# Antibody Fv variants against a bacterial glutaredoxin domain-containing protein

The target is a bacterial glutaredoxin domain-containing protein: MDKVLIFGKDDCPYTSGAREDYIGRGIPFEYINVKKSKDGMKKMLEYSGGRREVPVIVEGKKITVGFGGGT

The starting Fv, with heavy (HC) and light (LC) chains each numbered sequentially, is: VH: EVQLVQSGAEVKKPGSSVKVSCKASGYTFRYNAISWVRQAPGQGLEWMGEIVLMLRRAYYAQKFQGRVTITADESTSTAYMELSSLRSEDTAVYYCARVPLLAGHLDYWGQGTLVTVSS VL: NFMLTQPHSVSESPGKTVTISCTRSSGSITSEPVQWYQQRPGSAPTTVIYRYSERASGVPDRFSGSIDSSSNSASLTISGLKTEDEADYYCQSLDISVSPDVFGGGTKLTVL

Structure prediction before any mutation:
């Protein structure tokens, strides 16, 4: 199975919540800080269909925007 | 209006291959996925695989791994499902369905393509 | 890797209420959202419920979805049954570990 990707920002509580949830469940992931990576921002927007809200989470074929009902 | 129009019915011999097309219209093809689901006569729905255009990747049910290939042509907004080494138990109606970004369910379905495998 | 188990058939009279169950064999029913599809004879399926309880556009409010964590199941409830509700109904959820969509075996609803 491909590694989970979490696109987000360090100061976003929903990004932090997503990372903590995946850690707590023992699911490995790659975190991409979109404020520090132009390529990361571009990929996030491609996956989200242009939506700028974070986090964007890619897990297998599933793509979601937000965590716990929030961005 | 979202539409998925599939290619016509086919009659195939065992051991051959079939390629079913699914032409999409009425939405932005690239920001969606196309799922393939089949239904044998009198039977339930069986997921075969899916192409996720946002990821540029296809996913396959383990049962069909190695026999099914799912592709898409963005220039024609058309997805394809090819099933090889056909057997009589592959006789079914084959559906394509759109999986919209973020909704995660099969919201629009093609009309179905009957593939009959007989000697 | 899990299965979704549905009753093979259910029947009920017009105006009454029916509930169709969808039981997950391993892992929690709450791990991934459950969808419900209706398939009338000779037609492609259509969505009636997504994300456990959300009605698809155009679906009457007599269709509802719910979950029961203690039985590890989701349910489709149809109240005020009409003859046009006679169809096959399928539940579906994602197996995130390997990324397939898993369908239940289907339930034939007869309205007598």
């Amino acid at each position: 199975m491909d590694k989970v990707l979490i696109f987000g920002k360090d100061d976003c509580p929903y990004t932090s919540g997503a990372r903590e949830d995946y850690i707590g469940r023992g699911i490995p992931f790659e975190y991409i800080n979109v404020k520090k990576s132009k390529d990361g921002m571009k990929k996030m927007l491609e996956y989200s269909g242009g939506r700028r809200e974070v986090p964007v989470i890619v897990e297998g074929k599933k793509i979601t925007v937000g965590f716990g009902g929030g961005t | 209006e979202v539409q998925l129009v599939q290619s016509g019915a086919e009659v195939k011999k065992p051991g051959s291959s079939v390629k079913v097309s699914c032409k999409a219209s009425g939405y932005t093809f690239r920001y969606n996925a196309i799922s393939w689901v089949r239904q044998a006569p009198g039977q339930g729905l069986e997921w075969m695989g899916e192409i996720v255009l946002m990821l540029r990747r296809a996913y396959y049910a383990q049962k069909f791994q190695g026999r099914v290939t799912i592709t898409a042509d963005e220039s024609t907004s058309t997805a394809y499902m090819e099933l090889s080494s056909l057997r009589s138990e592959d006789t079914a109606v084959y559906y394509c369905a759109r999986v919209p970004l973020l909704a995660g369910h099969l919201d629009y379905w093609g009309q179905g393509t009957l593939v009959t495998v007989s000697s | 890797n899990f299965m979704l188990t549905q009753p093979h058939s259910v029947s009920e009279s017009p105006g009454k209420t029916v509930t169709i169950s969808c039981t997950r064999s391993s892992g929690s029913i709450t791990s991934e959202p459950v969808q419900w599809y209706q398939q009338r004879p000779g037609s492609a399926p259509t969505t009636v419920i997504y994300r456990y309880s959300e009605r698809a556009s155009g679906v009457p409010d007599r269709f509802s979805g719910s979950i029961d964590s203690s039985s590890n199941s989701a349910s489709l409830t149809i109240s005020g049954l009409k003859t046009e509700d006679e169809a096959d109904y399928y539940c579906q959820s994602l197996d995130i570990s390997v990324s397939p969509d898993v369908f239940g075996g289907g339930t034939k609803l007869t309205v007598l």

All structures and binding effects described here are computed predictions rather than measurements.

## Round 1: leucine in place of HC Glu50

With leucine in place of HC Glu50, we expect far weaker binding than the parent's. The glutamate forms a salt bridge with target Lys61, which leucine cannot do. The variant has no reliable modelled pose, so the lost charge pair is an inferred cause.

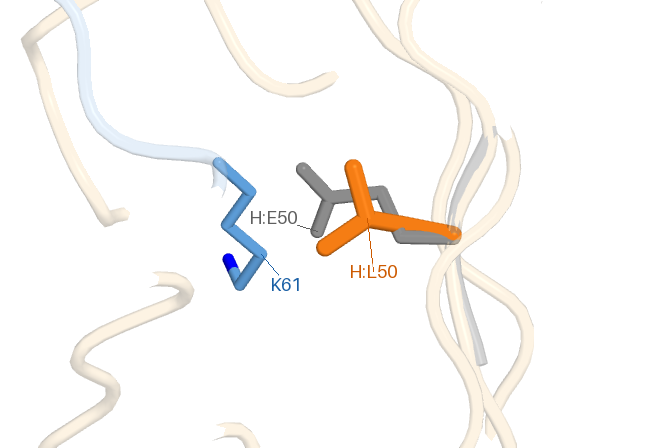
Leucine (orange) in place of HC Glu50 (gray), overlaid on the parent's pose beside target Lys61 (blue). Only one of the repeated predictions is pictured each time, with dashes for its possible hydrogen bonds; a bond that most other predictions lack is treated as absent in the text.

## Round 2: isoleucine in place of HC Leu101, aspartate in place of LC Glu32

This variant is predicted to bind far less tightly than the parent. HC Leu101 rests against target Ser48 and Ile63, while LC Glu32 pairs with target Lys62. Altered branching or a shorter acid could spoil either fit, but no dependable pose shows which.

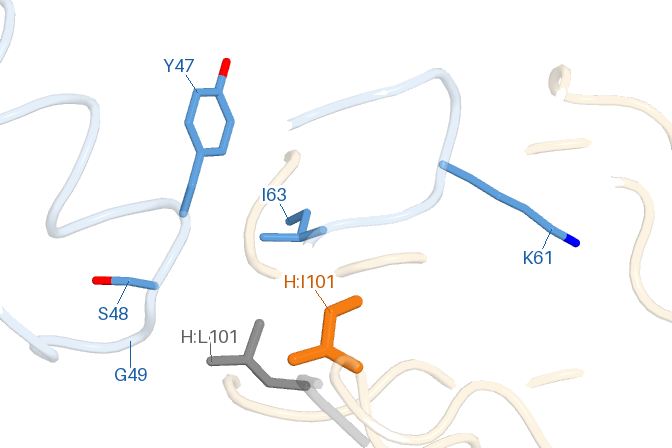
Isoleucine in place of HC Leu101, with target Ser48 and Ile63.

## Round 3: serine in place of LC Pro100

The computed effect on affinity is strongly beneficial, and this variant becomes the parent. Proline makes no persistent target contact and serine only grazes target Lys61, so contacts do not explain the gain. Removing proline's backbone constraint may help the loop settle.

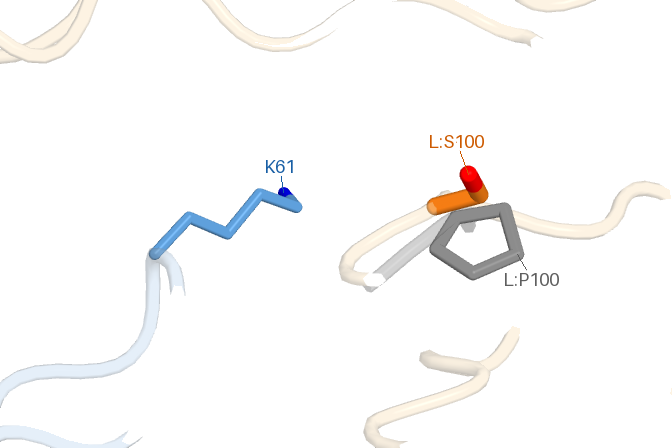
Serine in place of LC Pro100, with target Lys61.

## Round 4: aspartate in place of HC Leu55, phenylalanine in place of HC Leu101

The predicted verdict on this pair is a large loss. HC Leu55 lies against target Tyr47, Lys61 and Ile63, whereas aspartate keeps only Tyr47. Phenylalanine retains target Ser48 but also gives up Ile63, so either substitution could be responsible.

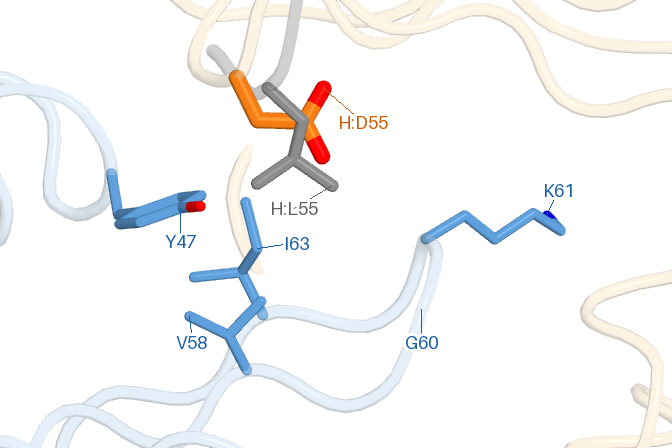
Aspartate in place of HC Leu55, with target Tyr47, Lys61 and Ile63.

## Round 5: threonine in place of HC Tyr59, asparagine in place of LC Ile96

Severely impaired binding is the predicted result. HC Tyr59 hydrogen-bonds to the target Gly60 backbone and covers Gly60 and Lys61, while LC Ile96 meets target Glu59 and Lys62. Both replacements offer less nonpolar surface, although the variant cannot be placed with confidence.

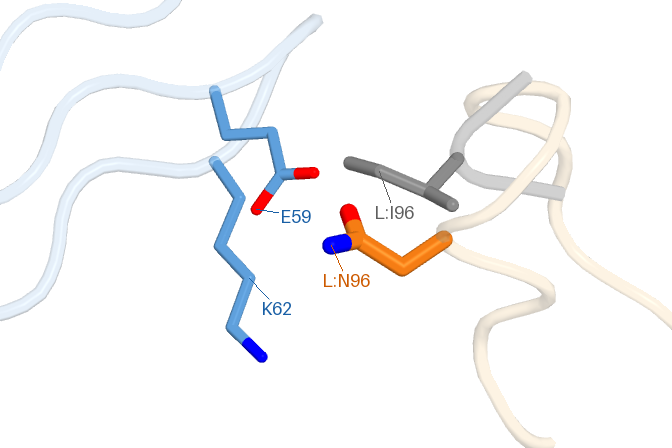
Asparagine in place of LC Ile96, with target Glu59 and Lys62.

## Round 6: arginine in place of HC Tyr59, phenylalanine in place of LC Ser97

For this variant, we expect binding far weaker than the parent's. LC Ser97 only brushes target Met1, whereas arginine removes the tyrosine ring and may bring positive charge near target Lys61. The pose is uncertain, and neither substitution is isolated.

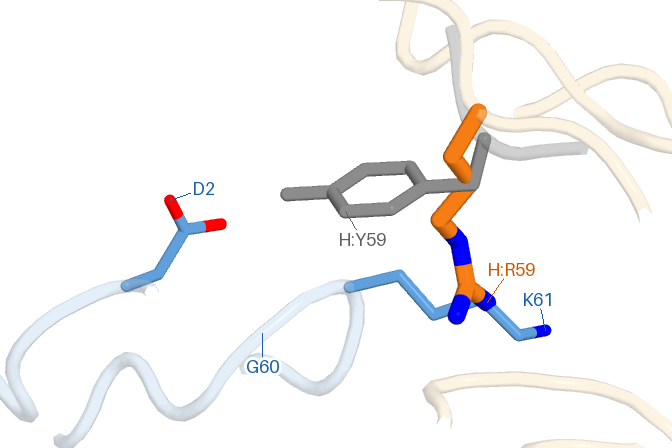
Arginine in place of HC Tyr59, overlaid on the parent's pose with target Asp2, Gly60 and Lys61.

## Round 7: aspartate in place of HC Leu55

With this substitution alone, the Fv is predicted to bind far less tightly. Leucine's packing dwindles to a slight touch on target Tyr47, neighbouring contacts rearrange, and LC Ser99 loses its hydrogen bond to target Lys61. A carboxylate probably suits this nonpolar patch poorly, which could suffice to explain round 4.

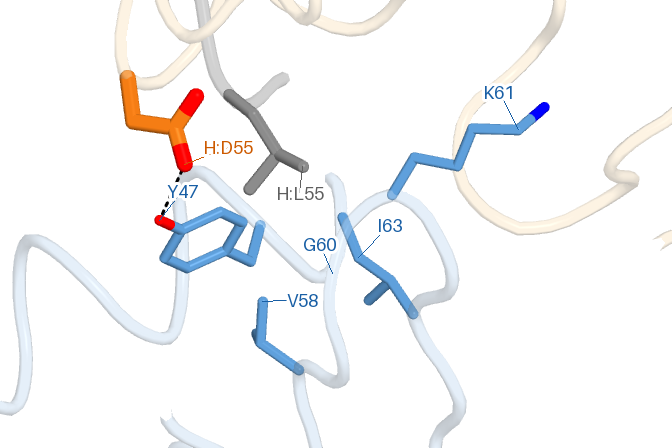
Aspartate in place of HC Leu55, with target Tyr47, Val58 and Ile63.

## Round 8: alanine in place of HC Leu102

Essentially no effect on affinity is expected, and the parent is retained. Leucine contacts target Arg51 and Val65, while alanine makes no lasting contact, suggesting that this packing contributes little.

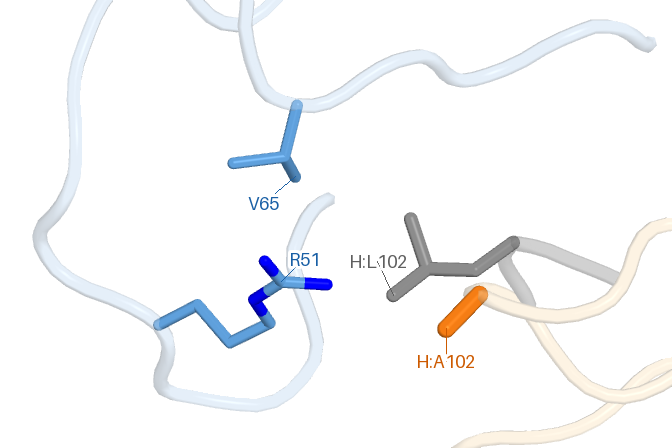
Alanine in place of HC Leu102, with target Arg51 and Val65.

## Round 9: tryptophan in place of HC Leu102

The computed verdict is a loss. Tryptophan leaves target Arg51 and spreads across Ser48, Ile63, Thr64 and Val65. Meanwhile, HC Met54 loses target Ile63 and HC Leu101 loses target Ser48, so the large ring may gain its contacts at its neighbours' expense.

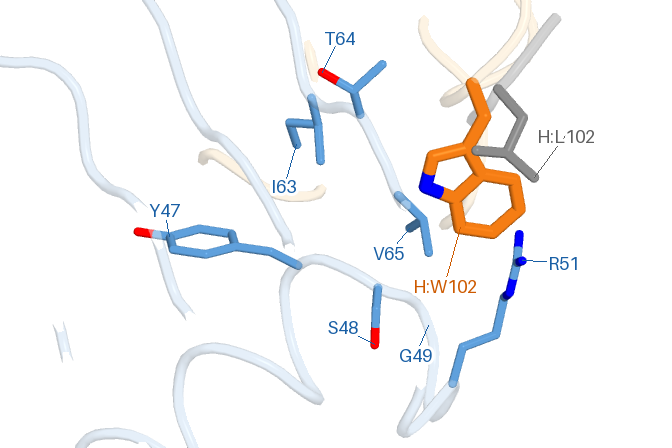
Tryptophan in place of HC Leu102, with target Ser48, Ile63, Thr64 and Val65.

## Round 10: lysine in place of HC Tyr31, threonine in place of HC Gly104

Improved binding is predicted, and both substitutions enter the parent. Lysine only skims target Gly49, where tyrosine packs, while threonine adds a contact with target Lys62 that glycine lacks. HC Met54 shifts from target Ile63 to Glu46, and HC Leu101 loosens from target Ser48. The credit cannot be divided between the two.

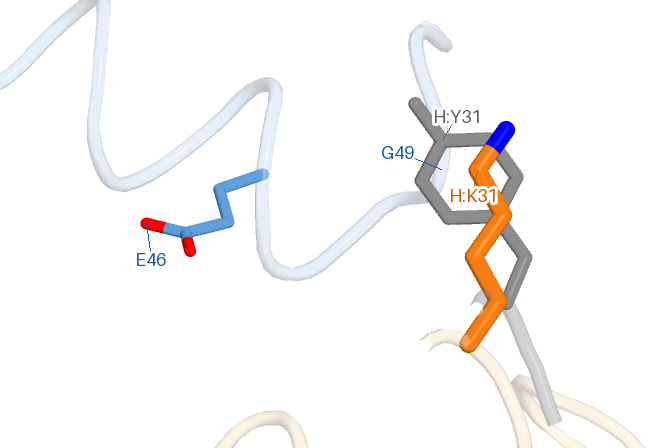
Lysine in place of HC Tyr31, with target Glu46 and Gly49.

## Round 11: isoleucine in place of LC Leu94

Here we expect weaker binding than the parent's. Leucine sits against target Lys61 and Lys62, but isoleucine scarcely reaches Lys61, and LC Glu32 loses its packing on target Lys62. Branching nearer the backbone apparently fits the lysines' aliphatic stems less well.

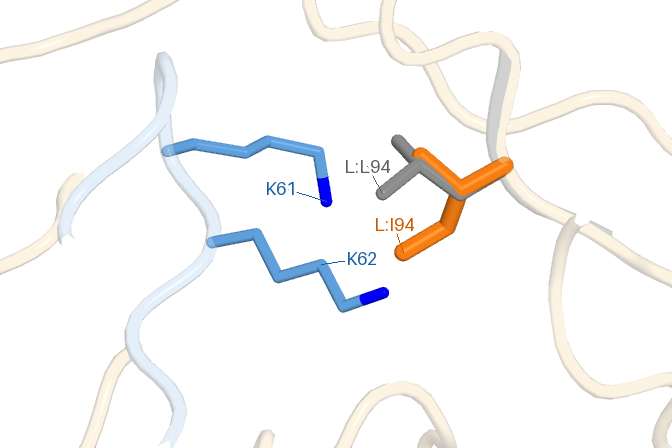
Isoleucine in place of LC Leu94, with target Lys61 and Lys62.

## Round 12: tryptophan in place of HC Met54

This variant is modelled to bind less tightly than the parent. Methionine leans on target Glu46 and Tyr47; tryptophan hydrogen-bonds to their backbones and reaches Ile63. However, HC Leu55 loses target Val58, Lys61 and Ile63, which plausibly outweighs the new bonds.

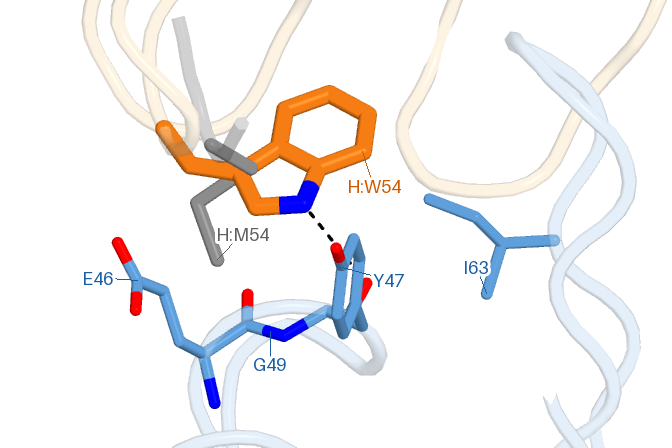
Tryptophan in place of HC Met54, with the parent overlaid on the new pose near target Glu46, Tyr47 and Ile63.

## Round 13: isoleucine in place of HC Leu101, arginine in place of LC Glu32

The predicted effect on affinity is strongly detrimental. Isoleucine, like leucine, makes only marginal contact with target Tyr47, Ser48 and Gly49. Arginine forfeits the salt bridge to target Lys62, which also loses packing from HC Thr104 and LC Ile96, though it gains a hydrogen bond with the HC Ala103 backbone. Charge reversal is the likelier cause, but is not tested alone.

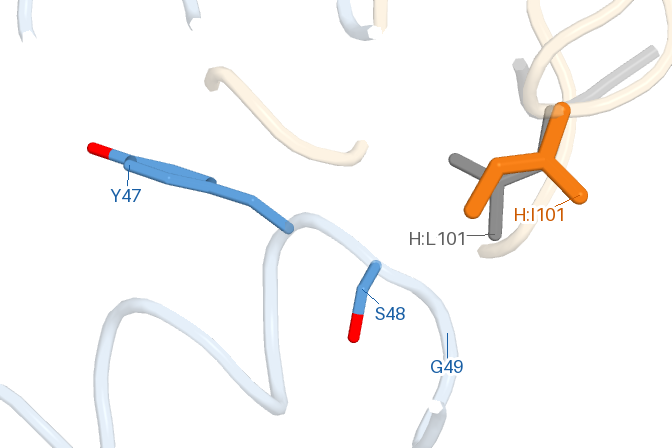
Isoleucine in place of HC Leu101, with target Tyr47, Ser48 and Gly49.

## Round 14: tyrosine in place of HC Leu101

The computed verdict is neutral, and the parent stands. Unlike the loosely engaged leucine, tyrosine hydrogen-bonds to the target Ser48 backbone and packs against Ser48 and Arg51. HC Arg56 also gains a salt bridge to target Glu46. The contacts leave the lack of benefit unexplained.

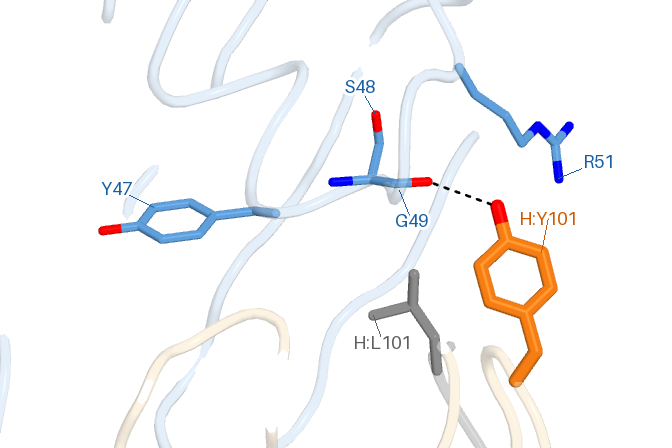
Tyrosine in place of HC Leu101, with target Ser48 and Arg51.

## Round 15: glutamine in place of HC Tyr59

A large impairment of binding is expected, and no trustworthy pose emerges. Glutamine can form hydrogen bonds but lacks the ring that covers target Gly60 and Lys61. Together with rounds 5 and 6, this suggests that tyrosine's shape and reach matter.

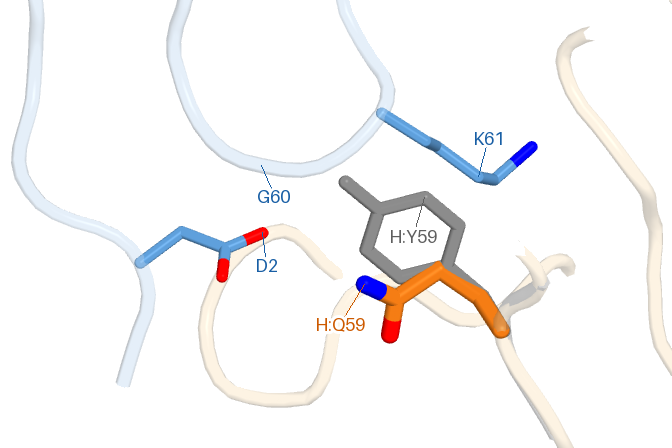
Glutamine in place of HC Tyr59, overlaid on the parent's pose with target Asp2, Gly60 and Lys61.

## Round 16: leucine in place of LC Ser99

For this substitution, we expect far weaker binding than the parent's. Serine hydrogen-bonds to the target Lys61 backbone; leucine cannot, and meets target Met1 and Gly60 instead. HC Tyr59 loses its bond to target Gly60, and HC Leu55 and Thr104 lose packing, suggesting wider disruption.

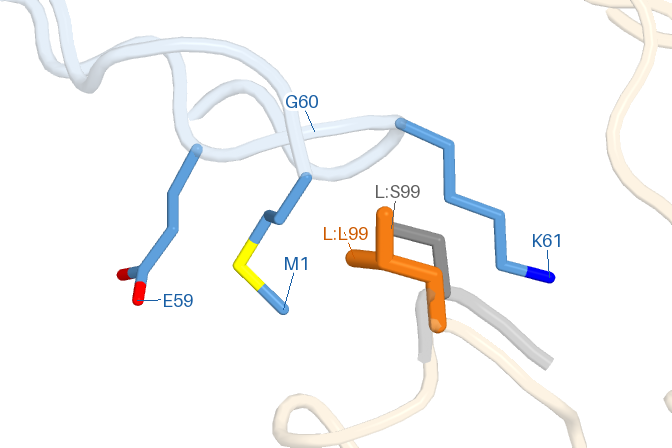
Leucine in place of LC Ser99, with target Met1, Gly60 and Lys61.

## Round 17: valine in place of HC Met54

This variant is predicted to bind more tightly and becomes the parent. Methionine presses against target Glu46 and Tyr47, whereas valine only brushes these and Ile63. Direct contacts do not explain the gain; a compact side chain may cost less to immobilise.

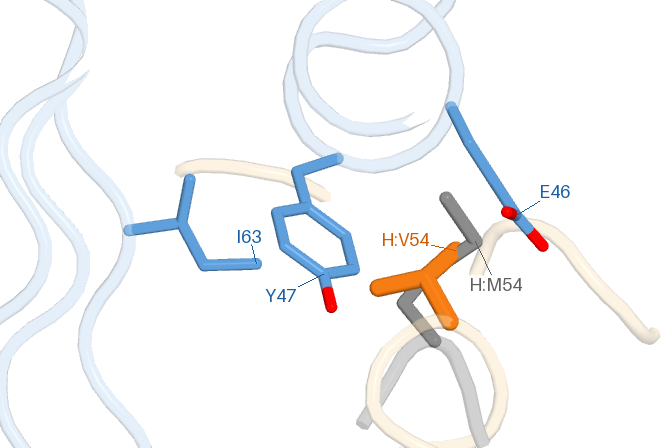
Valine in place of HC Met54, with target Glu46, Tyr47 and Ile63.

## Round 18: leucine in place of HC Arg57, phenylalanine in place of HC Leu102

No appreciable effect on affinity is expected, and neither substitution is kept. The arginine's salt bridge to target Asp2 disappears, while phenylalanine extends the packing on target Ile63 and Val65 to Ser48, Arg51 and Thr64. HC Lys31 also gains a hydrogen bond to target Gly49. The effects may cancel, or each may be small.

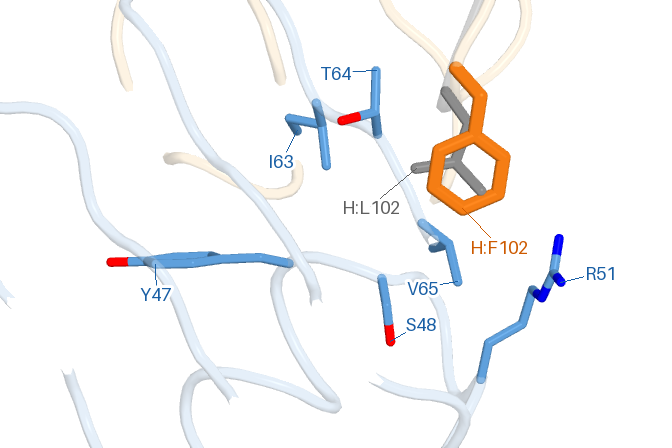
Phenylalanine in place of HC Leu102, with target Ser48, Arg51, Ile63 and Val65.

## The resulting design and the target's preferences

The best design, predicted to bind far better than the start, carries serine in place of LC Pro100, lysine in place of HC Tyr31, threonine in place of HC Gly104 and valine in place of HC Met54: VH: EVQLVQSGAEVKKPGSSVKVSCKASGYTFRKNAISWVRQAPGQGLEWMGEIVLVLRRAYYAQKFQGRVTITADESTSTAYMELSSLRSEDTAVYYCARVPLLATHLDYWGQGTLVTVSS VL: NFMLTQPHSVSESPGKTVTISCTRSSGSITSEPVQWYQQRPGSAPTTVIYRYSERASGVPDRFSGSIDSSSNSASLTISGLKTEDEADYYCQSLDISVSSDVFGGGTKLTVL

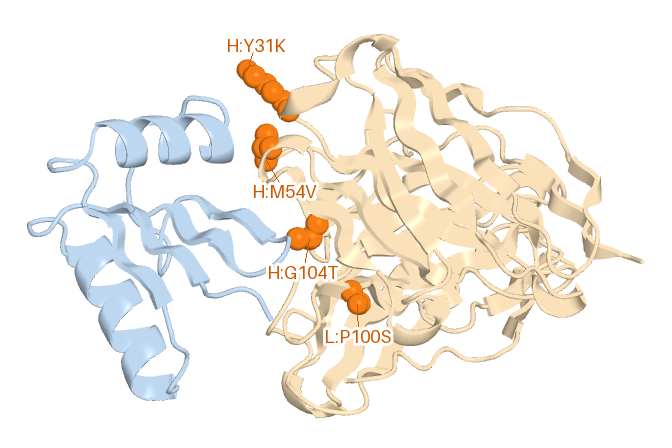
The final complex, with the target pale blue, the binder pale orange and the substituted side chains as orange spheres.

The predictions favor a binder organised around target Lys61 and Lys62. Acidic HC Glu50 and LC Asp101 pair with the first lysine and LC Glu32 with the second, while LC Leu94 and Ile96 supply aliphatic packing. Tyrosine at HC 59 and a small hydrogen-bonding serine at LC 99 hold the adjacent target backbone, and hydrophobic HC Leu55 covers target Tyr47, Val58 and Ile63.

Around this core, they favor serine over proline at LC 100, compact valine at HC 54, and HC Lys31 with Thr104 as a pair. HC 101 and 102 tolerate some variation, but extra contacts there bring no predicted gain. The predictions argue against removing the acids facing the lysines, placing aspartate at HC 55, replacing HC Tyr59, introducing isoleucine at LC 94 or leucine at LC 99, and putting tryptophan at HC 54 or 102.